The target was a PepSY domain-containing protein from Pseudomonadota, possibly a single domain of it: MNKKLVPSLFIFVTLALLSACNEDDKEHKIPVSEVPSNIINIVQNALPGIALKEAEIEMEDNVTVYELEGKLINGNEYEIEITESGTIIKIELDD

The starting binder was a nanobody (VHH): EVQLVESGGGLVQAGGSLRLSCVASGIISSLAVMAWYRQPPGNERDWVATIFRSLTFYADSVKGRFTVSRDNAKNTLYLQMNSLEPEDTATYYCWDITSNIWGQGTLVTVSS

The two are predicted to dock like this:
């Protein structure tokens, strides 16, 4: 008994795998305005006068991390990583 | 409970030097962001310097004259102040920004 319905189900499974690739992204750019104000305040207290230009939100080891890029008054640009709990884990010159 | 205690303040003539210490009474993470702030008489607290690991950052008014450093073995933060000016007169505070813990301050008076 040859049933012709089975091949159609395999085609749909293949398309679902393509959708799963999009869900592997753990990094997303967000507007700096969407970064929680307490996170912004901690960074600005550590580096007063930093002009934050870009933000990303990412997942590292099940911890939400904000990655911020900004320019200090000295003209140098820095990348800052800070957890959602407010712990700065990286400050690095962005060159 | 962690406490920060500043010391080393005092009266010094313009052009002189002082070294401030900030000793923690408990364990401070090696990843803590530490800063020095100062409050001149009758004014707001102003940022002086920040240290994170080996990176240091300075307010323009103290750059080249002040050096922040850290001694992990002594759990101590330092501020070396050289070429002091009367405008450096202030109460100097140590701040653990990560934990939001302030010291009580040490007074520095620079006379002309």

The site combined a target helix carrying Ile42, Asn45 and Ala46, the following loop at Leu47 and Pro48, the strand residues Leu72 and Tyr78, and a loop running into a strand from Gly86 to Glu92. Numbering runs sequentially along each chain rather than by an antibody scheme.

In the nanobody's CDR2, Phe52 and Leu55 lay along that last strand, Phe57 met a hydrophobic patch, and Thr50 hydrogen-bonded to the backbone of target Ala46. Val33 of CDR1 touched target Ile88, while Trp95 and Ile97 of CDR3 leaned on the helix. All structures and binding effects described here were computed, and none was measured. Each mutant was built from and compared with the best design so far, called the template.

## Mutant 1: F57Y

F57Y made a far poorer predicted binder. Binder Phe57 had nestled among target Leu47, Leu72, Tyr78 and Ile91, whereas the mutant could not be placed reliably on the target. Tyrosine adds only a hydroxyl, so there may have been no room or suitable partner for one at the ring's tip.

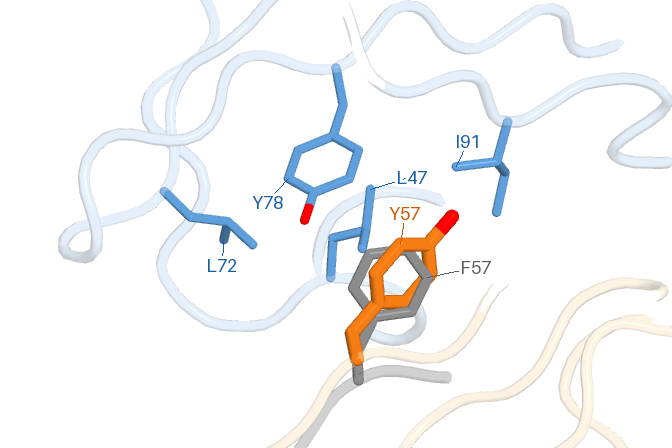
F57Y is shown with the old side chain in gray, the new one in orange, and target Leu47, Leu72, Tyr78 and Ile91 in blue. Dashes in these pictures mark polar contacts in a single prediction; the discussion ignores those that don't recur across predictions.

## Mutant 2: F57L+I97M+T98V

The predicted effect of F57L+I97M+T98V was strongly negative. Besides losing the Phe57 ring, the binder gave up Ile97, which had rested on target Asn45 and Ala46, and Thr98, which had grazed target Thr87. No dependable complex emerged. All three replacements were hydrophobic, suggesting that greasiness alone was not enough.

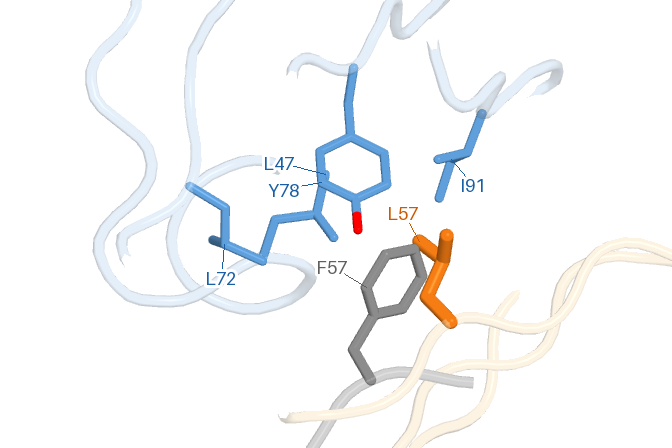
F57L is shown among target Leu47, Leu72, Tyr78 and Ile91.

## Mutant 3: A32G+S99R

A32G+S99R gave a better predicted binder and became the template. Neither position 32 in CDR1 nor position 99 in CDR3 touched the target consistently, before or after, so the contacts did not explain the gain. Glycine's flexibility or arginine's attraction to an acidic target might have helped, but the swaps were never separated.

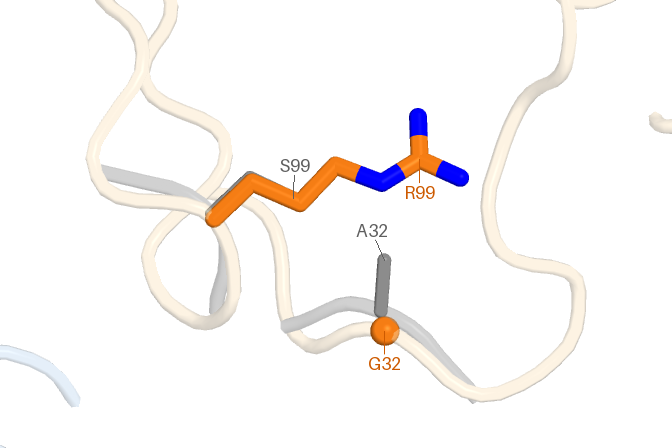
A32G+S99R is shown with no target residue near enough to draw.

## Mutant 4: I97V

With I97V, the predicted effect was strongly negative. Binder Ile97 had pressed against target Ala46, but valine, one carbon smaller, only brushed target Ile42, Ala46 and Ile88. Binder Phe52 also lost its contact with target Ile88. In this template, shortening a CDR3 side chain apparently loosened CDR2 as well.

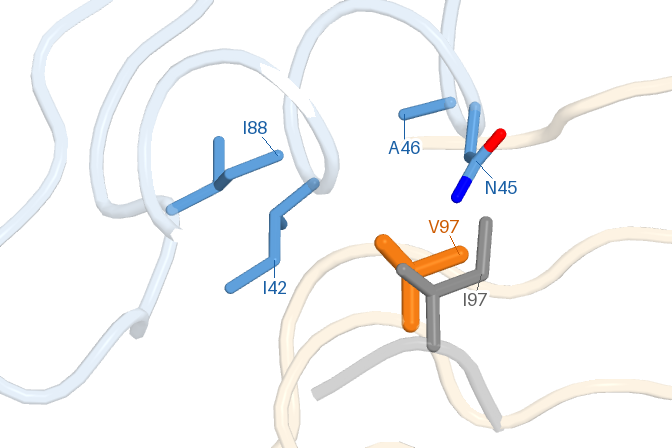
I97V is shown beside target Ile42, Asn45, Ala46 and Ile88.

## Mutant 5: T50G+F57S+I97V

T50G+F57S+I97V produced a much poorer predicted binder. Binder Thr50 and Ile97 had both met target Ala46, the former with a hydrogen bond, and Phe57 had covered the hydrophobic patch. Shrinking all three probably removed too much contact surface, although the mutant's position was too uncertain to confirm this.

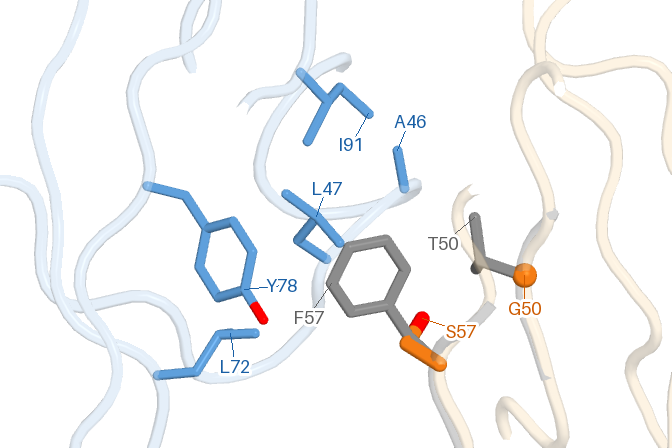
T50G+F57S is overlaid on the template's pose near target Ala46, Leu47, Leu72 and Tyr78.

## Mutant 6: V33L+R53K

V33L+R53K had a large negative predicted effect. Binder Leu33 touched target Ala46 and Ile88 just as valine had, and binder Lys53 skimmed target Ile89 like the arginine before it. The contacts left this loss unexplained: keeping the same chemical classes and the same partners did not guarantee the same outcome.

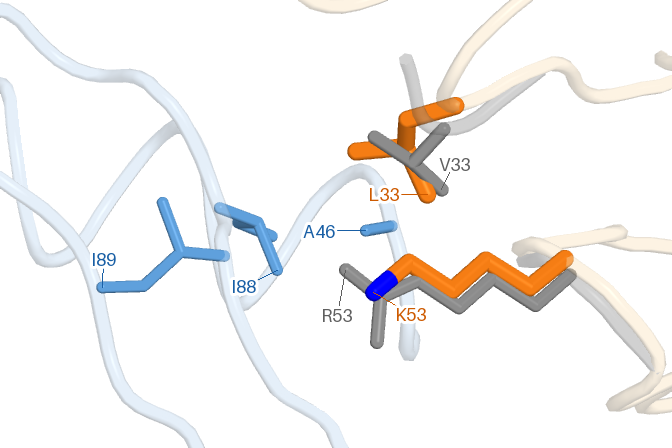
V33L+R53K is shown with target Ala46, Ile88 and Ile89.

## Mutant 7: F52H+R53N

The F52H+R53N mutant was a far poorer predicted binder. Binder Phe52 had stretched across target Ile88, Ile89, Lys90 and Ile91, while its neighbour Arg53 had scarcely reached the target. The mutant had no well-defined binding mode. Histidine's smaller, more polar ring plausibly suited this isoleucine-rich stretch less well, though R53N may have contributed.

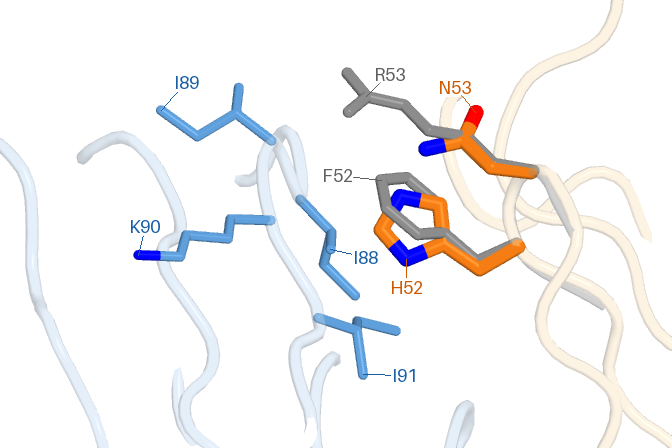
F52H+R53N is laid onto the template's pose along target Ile88 to Ile91.

## Mutant 8: F52R+L55Q+F57M

For F52R+L55Q+F57M, the predicted effect was sharply negative. The original CDR2 side chains had formed a nonpolar face, with Phe52 and Leu55 sharing target Ile91 and Phe57 covering the hydrophobic patch. No trustworthy arrangement was found afterwards. Flexible replacements, including a charged and a polar one, probably disrupted that face.

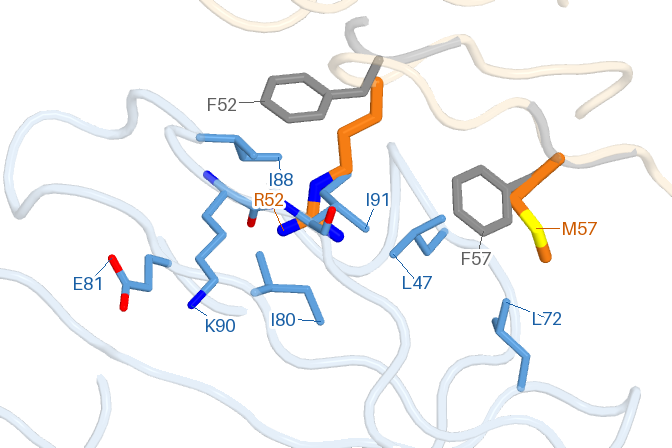
F52R+F57M is overlaid on the template's pose near target Leu47, Leu72, Ile88, Lys90 and Ile91.

## Mutant 9: L31P+T50R+L55A

A much poorer predicted binder came from L31P+T50R+L55A. Binder Leu31 had lightly touched target Ile88, binder Thr50 had bonded to target Ala46, and binder Leu55 had rested on target Ile91. The new contacts could not be established. Proline might have bent CDR1, arginine crowded the helix end, or alanine fallen short of the strand.

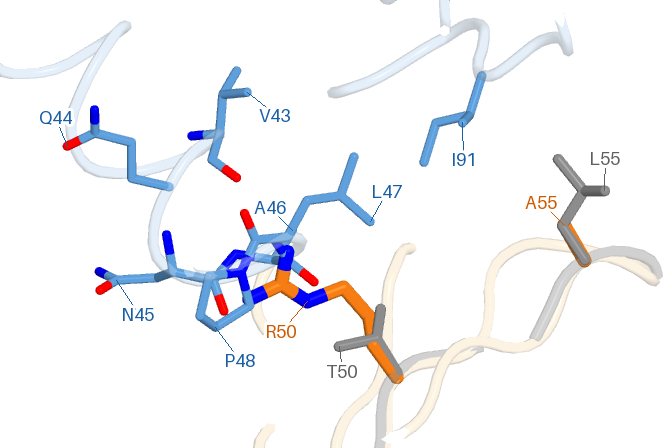
T50R+L55A is placed on the template's pose beside target Val43 to Pro48 and Ile91.

## Mutant 10: F52L+T98S

F52L+T98S was strongly negative in its predicted effect. Binder Phe52 had spanned target Ile88 to Ile91, and in this template binder Thr98 had sat against target Thr87. The mutant did not dock convincingly. Both swaps kept their general chemistry while shedding bulk, so reduced surface coverage was a plausible cause.

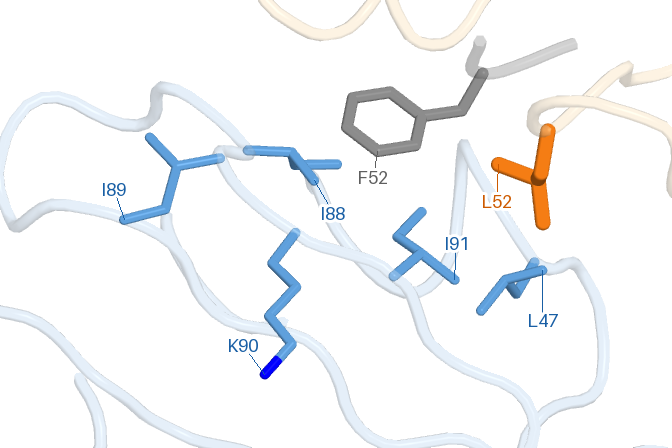
F52L is shown with target Leu47 and Ile88 to Ile91.

## Mutant 11: L55V+F57R

L55V+F57R left the nanobody a far poorer predicted binder. Its Leu55 had contacted target Ile91, and its Phe57 target Leu47, Leu72 and Tyr78. Without a reliable model of the mutant complex, the reasons remained tentative: valine has less reach, and arginine's charge is costly to bury among leucines.

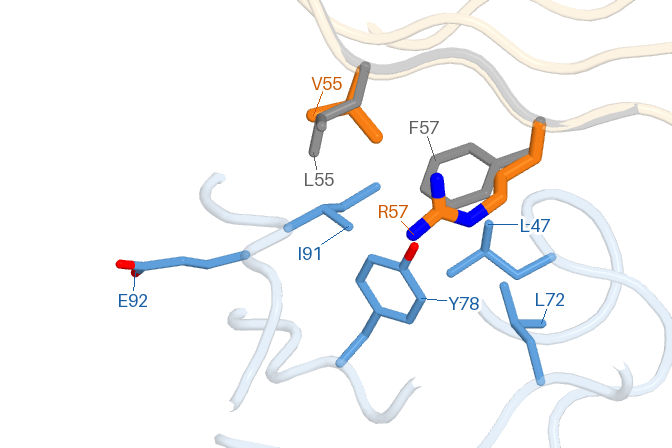
L55V+F57R is overlaid on the template's pose near target Leu47, Leu72, Tyr78 and Ile91.

## Mutant 12: F52W

The predicted effect of F52W was positive, and the swap joined A32G+S99R in the template. Binder Trp52 kept the contacts with target Ile88 to Ile91 and added a hydrogen bond to the Ile88 backbone. Unlike phenylalanine, tryptophan has a ring NH to donate.

CDR3 also gained contacts: Ile97 reached target Ile42 and Asn45, and binder Thr98 bonded to the backbone of target Gly86. This suggested that the target's loop offered useful backbone partners alongside its nonpolar surface.

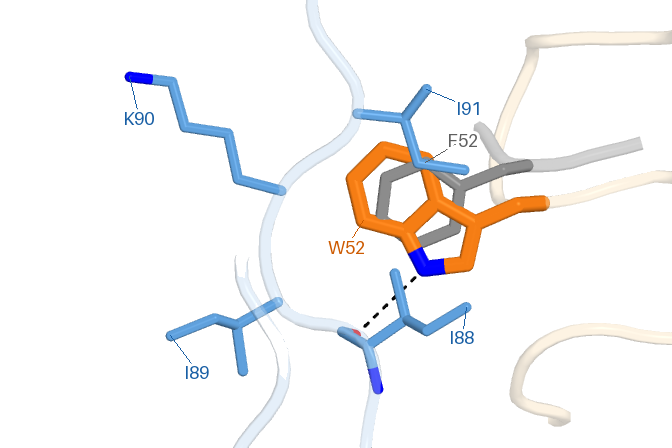
F52W is shown along target Ile88, Ile89, Lys90 and Ile91.

## Mutant 13: I97V

Repeated on the new template, I97V gave a much poorer predicted binder. Isoleucine had touched target Ile42, Asn45 and Ala46, of which valine kept only Ala46. Binder Trp52 stopped packing against target Ile88, and binder Thr98 shifted to target Thr87, losing its contact and hydrogen bond with target Gly86. With threonine at 98, the longer Ile97 seemed to support the surrounding contacts.

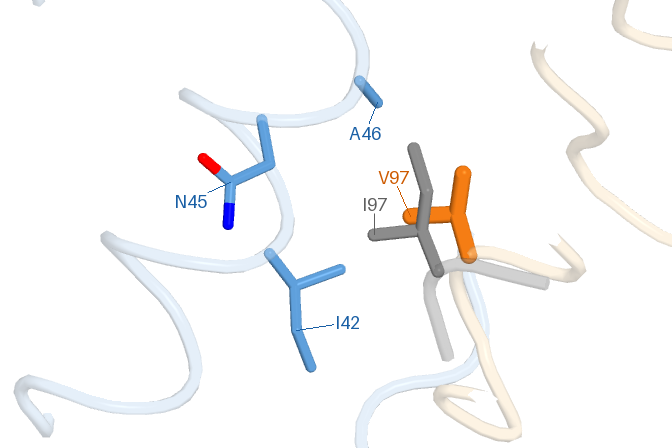
I97V is shown against target Ile42, Asn45 and Ala46.

## Mutant 14: R53W+F57W+W95Y

R53W+F57W+W95Y brought a large negative predicted effect. Binder Arg53 had been peripheral, but Phe57 had occupied the hydrophobic patch and binder Trp95 had lain against target Asn45. The mutant's placement was unresolved. Tryptophan may have been too bulky at 57, though either accompanying swap could also have been responsible.

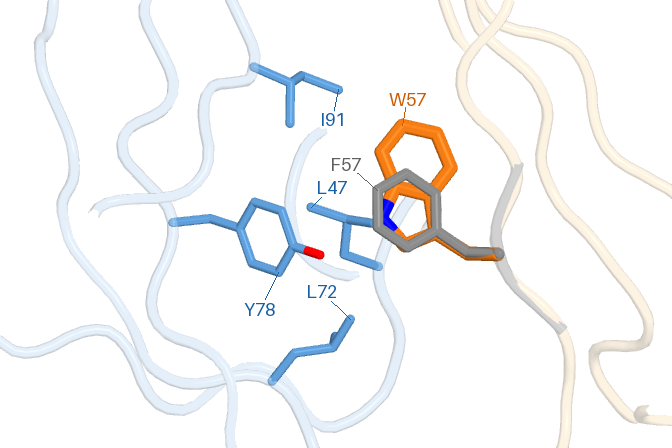
F57W is laid onto the template's pose among target Leu47, Leu72, Tyr78 and Ile91.

## Mutant 15: W52F+I97V+T98N

W52F+I97V+T98N yielded a better predicted binder, and all three swaps were carried forward. The restored Phe52 lost the tryptophan's hydrogen bond and touched only target Lys90 and Ile91, while binder Val97 kept only target Ala46. Binder Asn98 gave up threonine's bond to target Gly86, settled against target Thr87 and Ile88, and hydrogen-bonded to the Ile88 backbone.

This design differed from mutant 4, a far poorer predicted binder, only by T98N, which isolated asparagine's benefit in that background. Its amide may have anchored CDR3 well enough to make the larger side chains at 52 and 97 unnecessary.

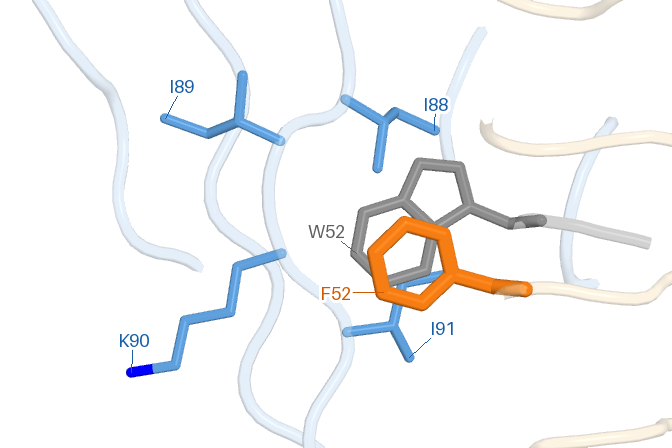
W52F is shown beside target Ile88, Ile89, Lys90 and Ile91.

## Mutant 16: F52G+N98Q

With F52G+N98Q, the predicted effect was heavily negative. Glycine removed the ring that had covered target Lys90 and Ile91, and glutamine lengthened the residue that had bonded to target Ile88. No credible complex was obtained, so lost packing, a displaced amide or both could have been at fault.

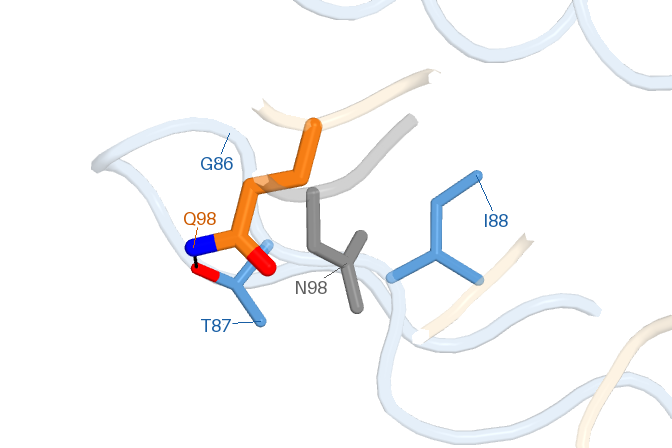
N98Q is shown next to target Gly86, Thr87 and Ile88.

## Mutant 17: L55R+F57V+N98L

L55R+F57V+N98L resulted in a far poorer predicted binder. The swaps put a charge where leucine had met target Ile91, shrank the side chain on the hydrophobic patch, and removed the amide beside target Ile88. The binding geometry became uncertain, perhaps because CDR2 and CDR3 were disturbed together.

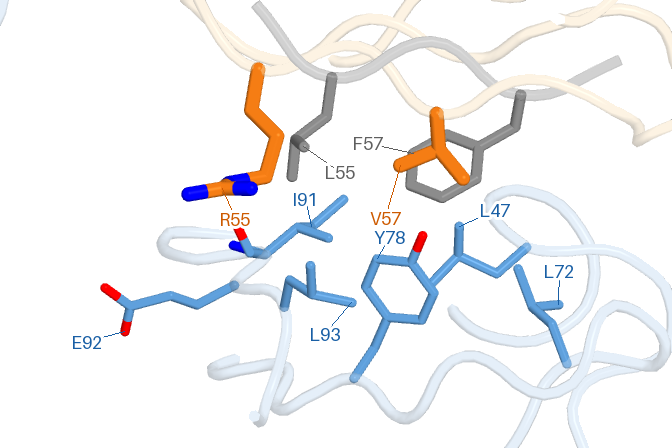
L55R+F57V is shown with target Leu47, Leu72, Tyr78 and Ile91 to Leu93.

## Mutant 18: V33F+V97I+N98Y

The predicted effect of V33F+V97I+N98Y was strongly negative. Binder Val33 and Asn98 had converged on target Ile88, while binder Val97 had touched target Ala46. The mutant could not be positioned with confidence. Since isoleucine had served at 97 in earlier templates, crowding by the new aromatic rings seemed the likelier cause.

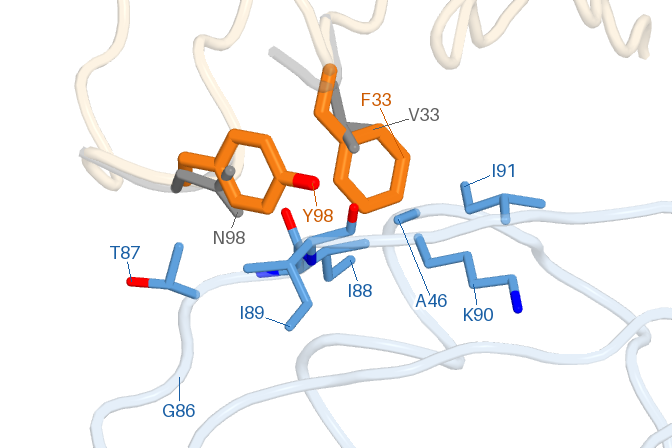
V33F+N98Y is overlaid on the template's pose near target Ala46 and Gly86 to Ile91.

## Mutant 19: L55D+F57D+V97I

L55D+F57D+V97I made a poorer predicted binder. Where leucine had packed against target Ile91, binder Asp55 only skimmed target Ile91, Glu92 and Leu93. Binder Asp57 lost target Leu47 but kept Leu72 and Tyr78, and hydrogen-bonded to target Asn74, Asn76 and Tyr78. Binder Ile97 added target Asn45 to its Ala46 contact, and binder Val33 gained target Ile91.

The new contacts apparently did not repay the lost nonpolar packing and the cost of stripping water from aspartate. The loss was nevertheless milder than in the other mutants that replaced Phe57, perhaps because the patch had a polar rim.

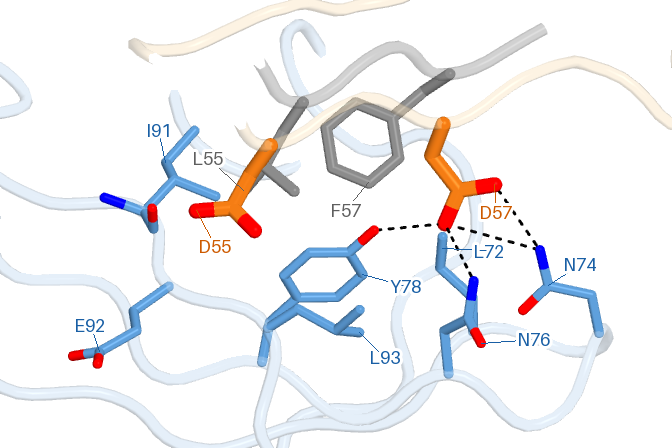
L55D+F57D is shown with target Leu72, Asn74, Asn76, Tyr78 and Ile91 to Leu93.

## The resulting design

Mutant 15 was the best overall, a far better predicted binder than the start, with a confidently modelled interface. It carried A32G+I97V+T98N+S99R, position 52 having returned to phenylalanine.

Its sequence was: EVQLVESGGGLVQAGGSLRLSCVASGIISSLGVMAWYRQPPGNERDWVATIFRSLTFYADSVKGRFTVSRDNAKNTLYLQMNSLEPEDTATYYCWDVNRNIWGQGTLVTVSS

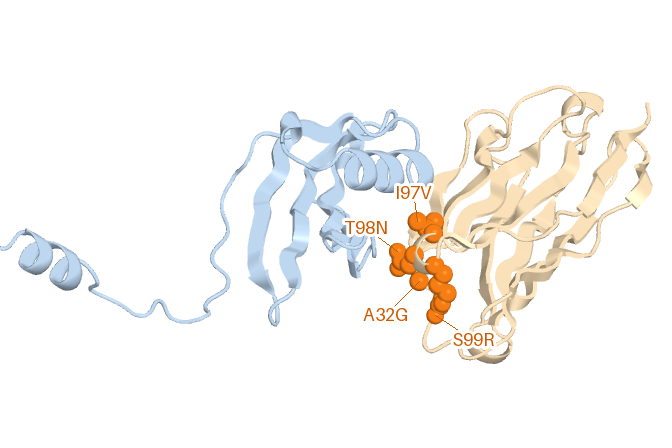
The whole final complex is shown with the target in pale blue, the binder in pale orange, and side chains that differ from the start as orange spheres.

## What this target wanted from a binder

The predictions favored a hydrophobic CDR2 face: phenylalanine at 57 against target Leu47, Leu72 and Tyr78, leucine at 55 against target Ile91, and phenylalanine or tryptophan at 52 along the strand. They also favored a hydrogen bond to the backbone of target Ile88, supplied by binder Trp52 in one template and binder Asn98 in the best. Position 97 called for a branched nonpolar side chain against target Ala46, with isoleucine preferred beside binder Thr98 and valine sufficient beside Asn98.

The best design retained Val33 against target Ile88 and Thr50 bonded to the backbone of target Ala46. Its Trp95 rested on target Asn45, while the framework residues Tyr37 and Trp47, never varied, engaged target Asn45 and Pro48 respectively. Binder Gly32 and Arg99 were favored as a pair without any steady contact.

The predictions argued against replacing binder Phe57, even with tyrosine, and against shortening Ile97 alone. They also disfavored combinations that put small or charged residues on the CDR2 face, or bulkier ones at 33, 50 or in place of Asn98, although those swaps were never tested singly. Overall, they favored keeping the nonpolar face intact and adding a well-placed hydrogen bond to the target backbone beside it.